Substitutions in a minibinder for a DUF1033 family protein

The target, a DUF1033 family protein from the Terrabacteria group, possibly one domain of it: MWTVTKIRADYEGWWLFSDWPENIVEKYQYQDFDDMFKHYQQLINQCKVQFDNYVTGKYNIYAFYNNCDMNYCEDCEEDLQIFYSFIVLQNNEVYYKLPIID

The starting design, an 81-residue minibinder: EREAILKIMPQIAQVAIEEGLLDISPEEFLAFMEENAGYMVRAVRAFAREIGGSSNVDELSPAEQREVYRRAAEKGIEMLR

Here is the predicted structure of the unmutated complex.
């Protein structure tokens, strides 16, 4: 069982704070890796066109964002950037070994 | 709040030093946490909820607080690398 989750958070998805699943806004499920990874690549490529910017970080995870899409963080006393990231699960556990995407 | 942020960073650093978790200088680790203070607060709050049932670390027992800070240190070191 493979799952692609799209998360909306005021941090890049690779941080994976222990409550990260609370930020999931979309889920897609697949039986095998090849079907999952093909659709994952399509989602990433679509986001590269749809968003102003992106960064890649740990575990080859992408975080997409638009200029001025901010959220005020009271604990931080500052505005934080909203990021859209995709986190892949294998059998409901985070999969850290994503191949590089072209 | 800002005072909470300034309180937790020294606690995380102290536990990281005492537990031998750092392969970098304490000064470099503190600088990293200052640049990522909001994320370190989030880590602490998330671990506090998981370990002690409250996102407020001050409401946890001393043993639970130490475990929260230890896990926060490990998260910070992981992200720094």
């Amino acid at each position: 069982m493979w799952t692609v989750t799209k998360i909306r958070a005021d941090y890049e998805g690779w941080w994976l704070f222990s409550d990260w699943p609370e930020n999931i806004v979309e889920k897609y499920q697949y039986q095998d890796f090849d079907d999952m990874f093909k659709h994952y690549q399509q989602l990433i490529n679509q986001c590269k066109v749809q968003f102003d910017n992106y960064v890649t970080g740990k575990y080859n995870i992408y975080a997409f964002y638009n200029n001025c899409d901010m959220n005020y963080c009271e604990d931080c006393e500052e505005d934080l950037q909203i990021f859209y990231s995709f986190i892949v699960l294998q059998n409901n556990e985070v999969y850290y070994k994503l191949p590089i995407i072209d | 709040e800002r005072e909470a942020i300034l309180k937790i960073m020294p606690q995380i650093a102290q536990v990281a030093i005492e537990e031998g978790l750092l392969d970098i200088s304490p000064e470099e680790f503190l600088a990293f946490m200052e640049e990522n203070a909001g994320y370190m607060v989030r880590a602490v709050r998330a671990f506090a909820r998981e370990i002690g049932g409250s996102s407020n670390v001050d409401e946890l027992s001393p043993a639970e607080q130490r475990e929260v800070y230890r896990r926060a240190a490990e998260k910070g070191i992981e992200m720094l690398r």

The site is largely made of target loops. One stretch, from Asp10 to Glu22, sets the aromatic Tyr11, Trp14, Trp15 and Phe17 among acidic residues. Another, from Glu74 to Glu78, is strongly acidic and includes Cys76, while Lys58 and Tyr59 form a further patch. The binder's second helix spans both stretches, its first helix meets the acidic one, and its third reaches the tryptophans and Lys58. All structures and outcomes here come from computational predictions assessed at the interface, and none is measured. The starting design is the running best until a candidate outranks it, and only then are that candidate's substitutions carried forward.

With Met79→Leu, in the third helix, predicted affinity decreases sharply. The methionine lies against the target's Trp14, Trp15 and Lys58, whereas the leucine variant cannot be placed reliably. A long, flexible side chain may fit these rings better than a shorter, branched one.

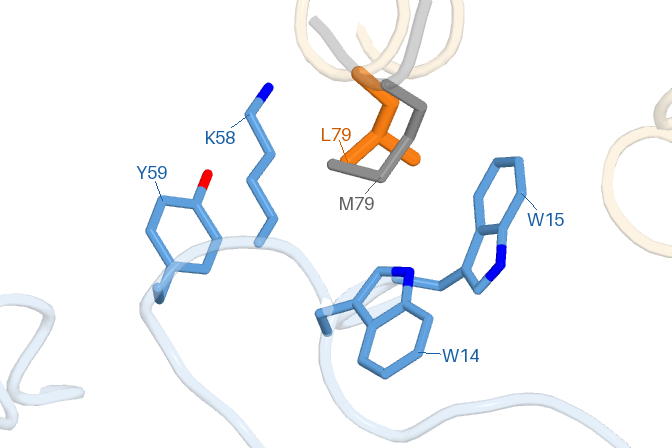
Met79→Leu beside target Trp14, Trp15 and Lys58, with the old side chain gray, the new one orange and target residues blue. Dashes in these pictures mark polar contacts in a single prediction; some don't hold up in repeat predictions, and the text doesn't count them.

Ala43→Gly + Met79→Trp is much less likely to bind, by the model, and has no dependable pose. Glycine removes the methyl group that meets target Phe17 and may loosen the second helix, while tryptophan may crowd the methionine's place. Either could be responsible.

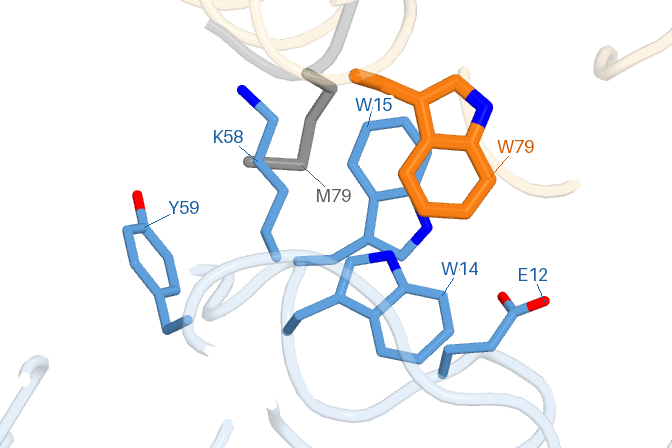
Met79→Trp with target Trp14, Trp15 and Lys58.

The modelled interface deteriorates severely with Arg42→Asp, in the second helix. The arginine forms a salt bridge with target Asp10 and rests against Tyr11 and Phe17. The variant's placement is uncertain, but a short acid would probably lose that packing and repel Asp10.

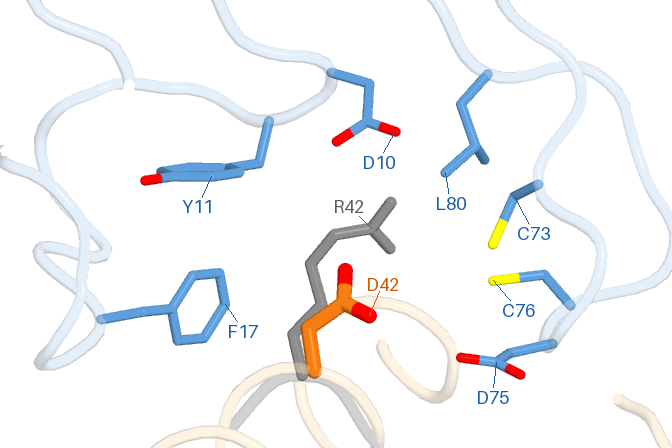
Arg42→Asp laid onto the earlier pose, near target Asp10, Tyr11 and Phe17.

Tyr39→Asp, one turn earlier, brings a large decrease in predicted affinity. The tyrosine contacts the target's Tyr11, Glu12, Trp15 and Phe17 and hydrogen-bonds to Glu12. No convincing complex emerges with aspartate, which plausibly leaves the aromatic surface uncovered and puts a like charge beside Glu12.

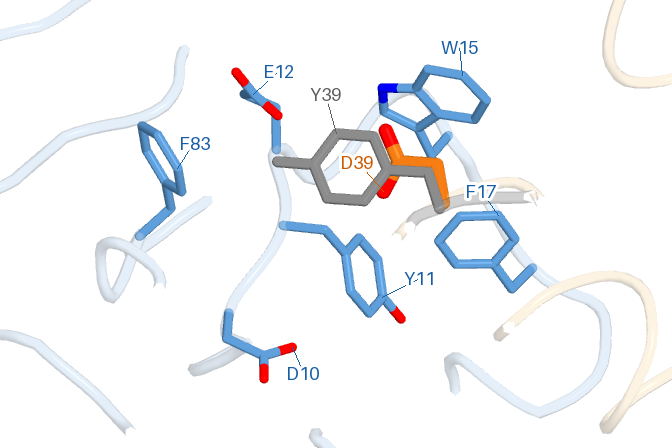
Tyr39→Asp laid onto the earlier pose, among target Tyr11, Glu12, Trp15 and Phe17.

Tyr39→Ala makes the design less likely to bind, by the model. Of the tyrosine's partners, alanine keeps only Trp15, and the binder shifts. Its Val41 leaves target Asp75 and its Glu78 loses a hydrogen bond to target Tyr59, although its Lys75 gains target Phe17. The ring seems to help position the whole binder, and the heavier penalty for aspartate suggests an added cost of charge.

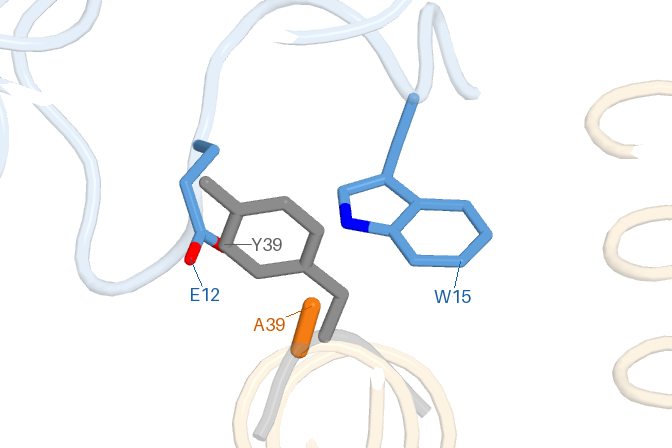
Tyr39→Ala near target Glu12 and Trp15, with the old binder laid onto the new pose.

Predicted affinity decreases with Ala46→His, in the second helix. The alanine's backbone hydrogen-bonds to target Ser18, while histidine only grazes Asp19. Binder Tyr39 and Arg42 both lose target Phe17, which binder Lys75 picks up, and Val41 loses target Asp75. The larger side chain may keep the helix from settling closely.

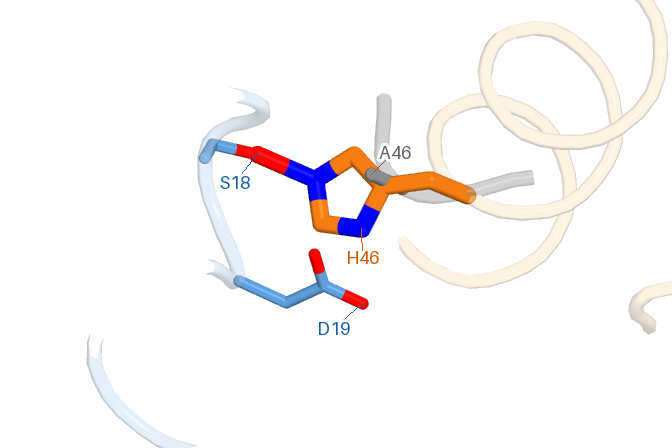
Ala46→His beside target Ser18 and Asp19.

For Tyr39→Leu + Arg45→Phe, the modelled interface deteriorates. Leucine cannot supply the tyrosine's hydrogen bond to target Glu12, nor phenylalanine the arginine's salt bridge to target Asp75. The new pose is too uncertain to interpret, and the two effects cannot be separated.

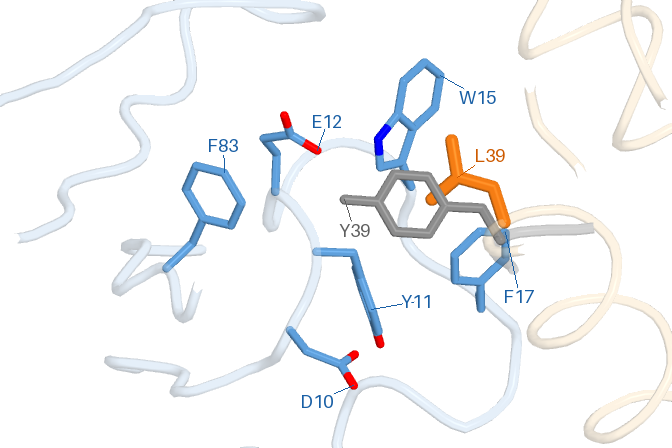
Tyr39→Leu with target Tyr11, Glu12, Trp15 and Phe17.

With Glu1→Ser, at the binder's amino terminus, predicted affinity increases, and this candidate becomes the running best. The glutamate only brushes the target's Glu74, Asp75 and Glu77, whereas serine makes a backbone-to-backbone hydrogen bond with Asp75. Since that bond does not use the hydroxyl, the gain may come from removing a negative charge and letting the main chain approach.

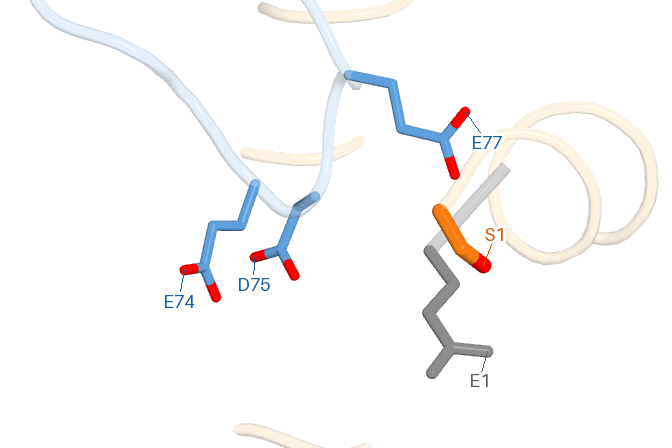
Glu1→Ser beside target Glu74, Asp75 and Glu77.

Ile5→Tyr + Met79→Trp leaves the design far less likely to bind, by the model. Ile5, in the first helix, touches target Cys76, and Met79 sits against the target's tryptophans. Large rings may overfill either place, but there is no trustworthy pose to show which.

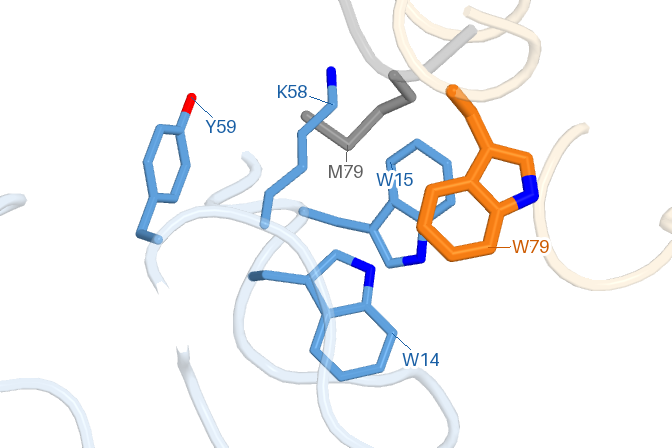
Met79→Trp near target Trp14, Trp15, Lys58 and Tyr59.

Under Tyr39→Lys + Met79→Leu, the modelled interface deteriorates greatly. Both original residues contact target Trp15, and without them the binder has no well-defined placement. Lysine might complement target Glu12 but lacks a ring for packing. Its own effect is unclear, because Met79→Leu is already costly alone.

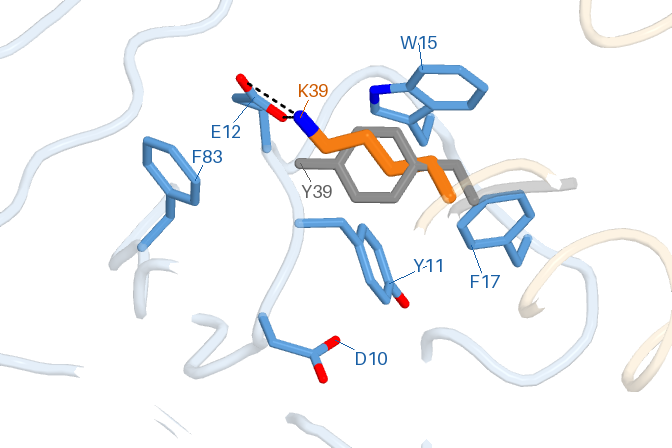
Tyr39→Lys among target Tyr11, Glu12, Trp15 and Phe17.

A steep decrease in predicted affinity follows Tyr39→Glu + Arg42→Asp. The residues that bond to target Glu12 and Asp10 both become acids themselves. Repulsion and lost packing on target Tyr11 and Phe17 are likely causes, though the variant's contacts cannot be established.

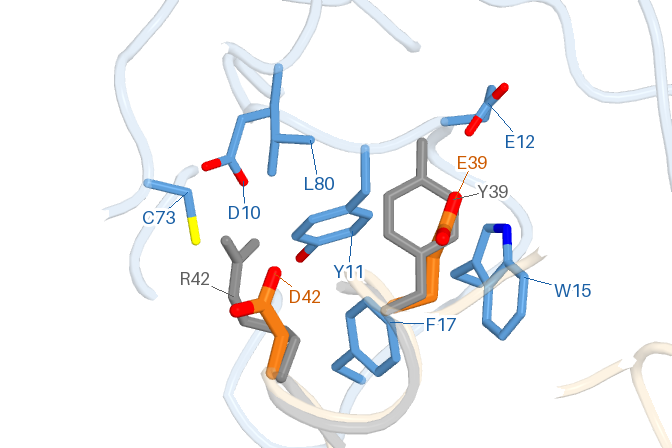
Tyr39→Glu + Arg42→Asp laid onto the earlier pose, near target Asp10, Tyr11, Glu12 and Phe17.

Lys75→Arg, in the third helix, is much less likely to bind, by the model. The lysine lies against target Trp15 and hydrogen-bonds to the backbone of Trp15 and Leu16. Arginine keeps the charge yet gives no reliable pose, which suggests that its broad, flat tip fits poorly where a compact amine sits.

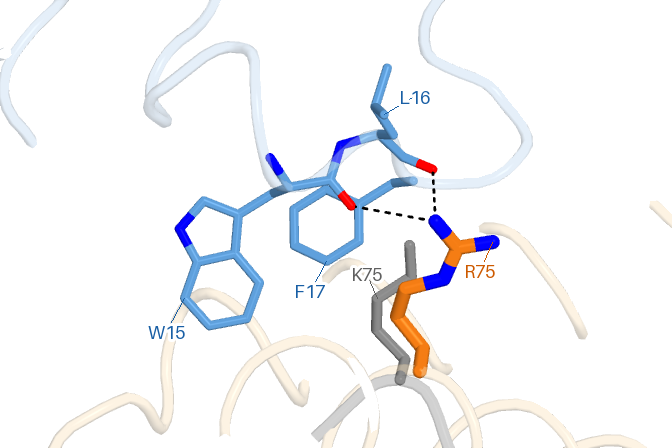
Lys75→Arg beside target Trp15, Leu16 and Phe17.

With Ser1→Arg + Arg49→Glu, predicted affinity decreases markedly. Position 1 trades its backbone bond to target Asp75 for glancing contact with Cys76 and Glu77, although binder Arg2 gains packing on Glu77. Position 49, in the second helix, goes from skimming target Glu22 to having no consistent partner. The lost bond and a new acid near target Asp19 and Glu22 may both contribute.

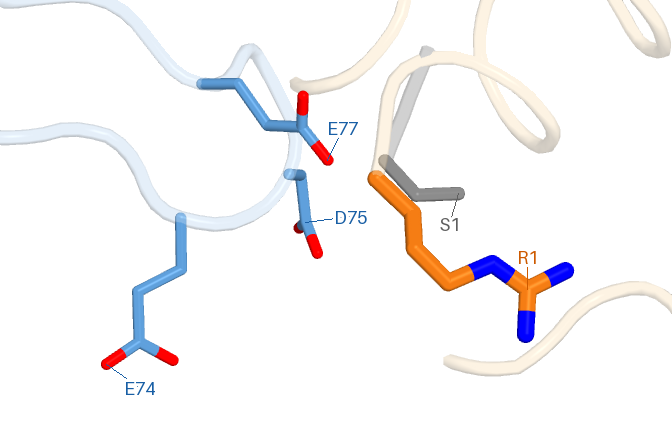
Ser1→Arg with target Glu74, Asp75 and Glu77.

The modelled interface improves with Arg45→Asn + Phe47→Glu, and both second-helix substitutions join Ser1 in the running best. Asparagine replaces the salt bridge to target Asp75 with a hydrogen bond, and glutamate hydrogen-bonds to target Ser18, where phenylalanine only packed. Binder Lys75 also gains target Phe17, while binder Arg81 loses a backbone bond to target Lys58. Hydrogen bonding may suit these polar loop residues, but neither substitution can be credited alone.

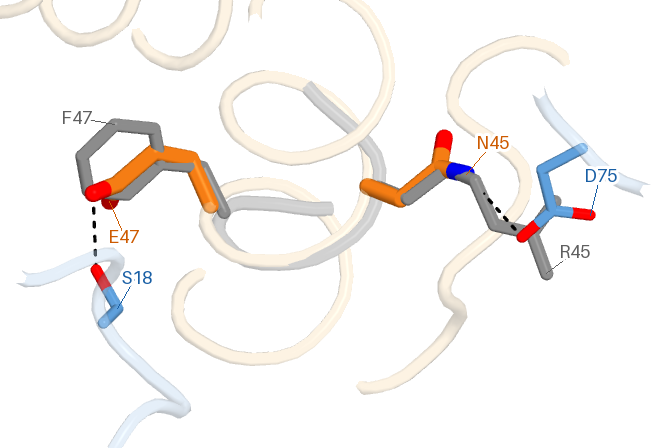
Arg45→Asn + Phe47→Glu with target Asp75 and Ser18.

On this running best, Met79→Leu causes a large decrease in predicted affinity. The methionine's contacts with target Trp14, Trp15 and Lys58 again give way to an unresolved pose, so the gains elsewhere do not appear to compensate.

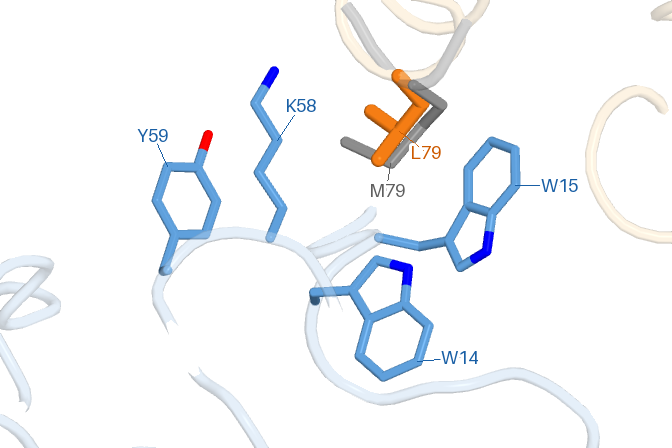
Met79→Leu near target Trp14, Trp15 and Lys58.

Gly38→Pro, in the second helix, makes the design more likely to bind, by the model, and is added to the running best. Glycine offers a backbone hydrogen bond to the target's Glu78. Proline gives that up and fits its ring against the target's Cys76, Glu78 and Leu80. The added nonpolar contact probably outweighs the lost bond, and a stiffer backbone may also help.

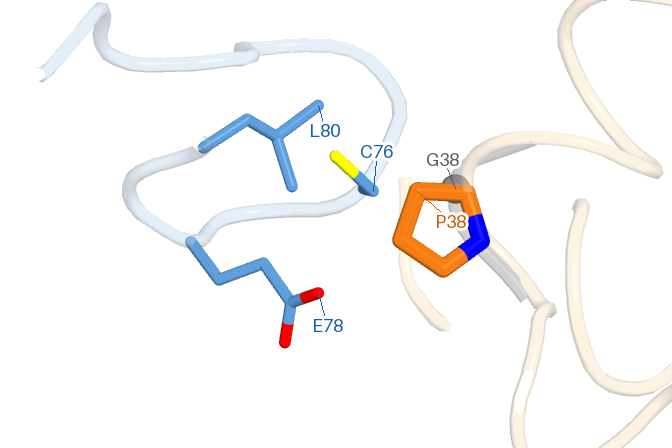
Gly38→Pro beside target Cys76, Glu78 and Leu80.

When Met79→Leu is made with Pro38 present, the modelled interface deteriorates. Leucine keeps target Trp14 and Trp15 but loses Lys58. The penalty is milder than before, perhaps because the proline helps hold the binder in place.

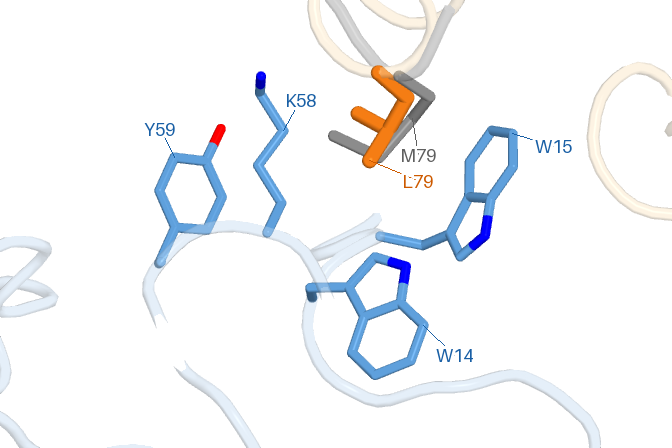
Met79→Leu with target Trp14, Trp15, Lys58 and Tyr59.

Predicted affinity decreases sharply for Arg2→Val + Met79→Leu. Arg2, in the first helix, makes a backbone hydrogen bond to target Glu77, which valine scarcely reaches, and binder Ala46 loses its packing on target Asp19. The larger penalty suggests that valine adds a cost. Leucine here retains all of the methionine's partners, including Lys58, so contacts alone do not explain the preference for methionine.

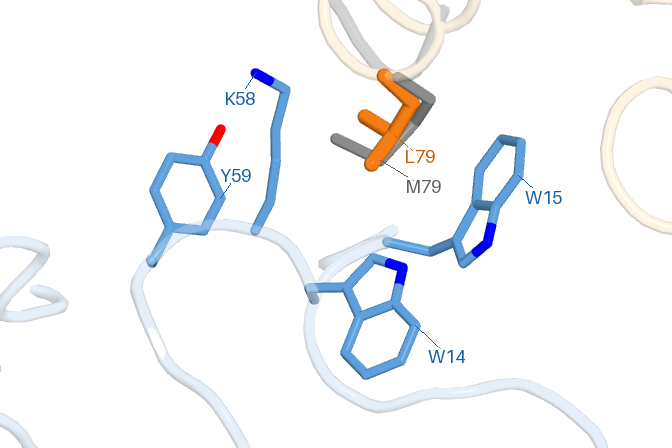
Met79→Leu among target Trp14, Trp15 and Lys58.

The best design overall carries Glu1→Ser + Gly38→Pro + Arg45→Asn + Phe47→Glu. Its interface is confidently predicted, and by the model it is far more likely to bind than the starting design.

Its sequence: SREAILKIMPQIAQVAIEEGLLDISPEEFLAFMEENAPYMVRAVNAEAREIGGSSNVDELSPAEQREVYRRAAEKGIEMLR

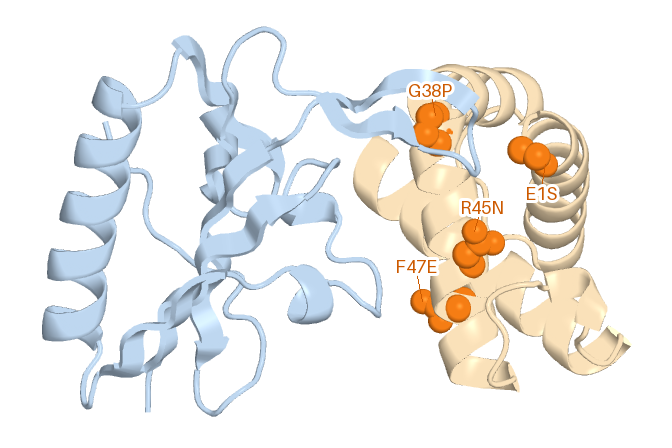
The whole final complex, with the target pale blue, the binder pale orange and the side chains that differ from the start as orange spheres.

The predictions favor a binder that covers the target's aromatic residues while bonding to the polar groups around them. On the binder, that means tyrosine at 39 for the rings and Glu12, arginine at 42 for Asp10, lysine at 75 for the backbone of Trp15 and Leu16, and methionine at 79 for Trp14, Trp15 and Lys58. Binder Phe32, Asn36 and Ala43 add packing here, though none is tested alone, and small alanine is preferred to histidine at 46.

Toward the target's acidic stretch, the predictions favor a small neutral residue at binder position 1 and proline at 38. Asn45 and Glu47 are supported only as a pair, and in the final model it is binder Glu50 rather than Glu47 that bonds to target Ser18, while Arg49 forms salt bridges with target Asp19 and Glu22. The changes to avoid, by the model, are acids at 39 or 42, loss of the ring at 39, bulk at 46, and the seemingly conservative Lys75→Arg and Met79→Leu.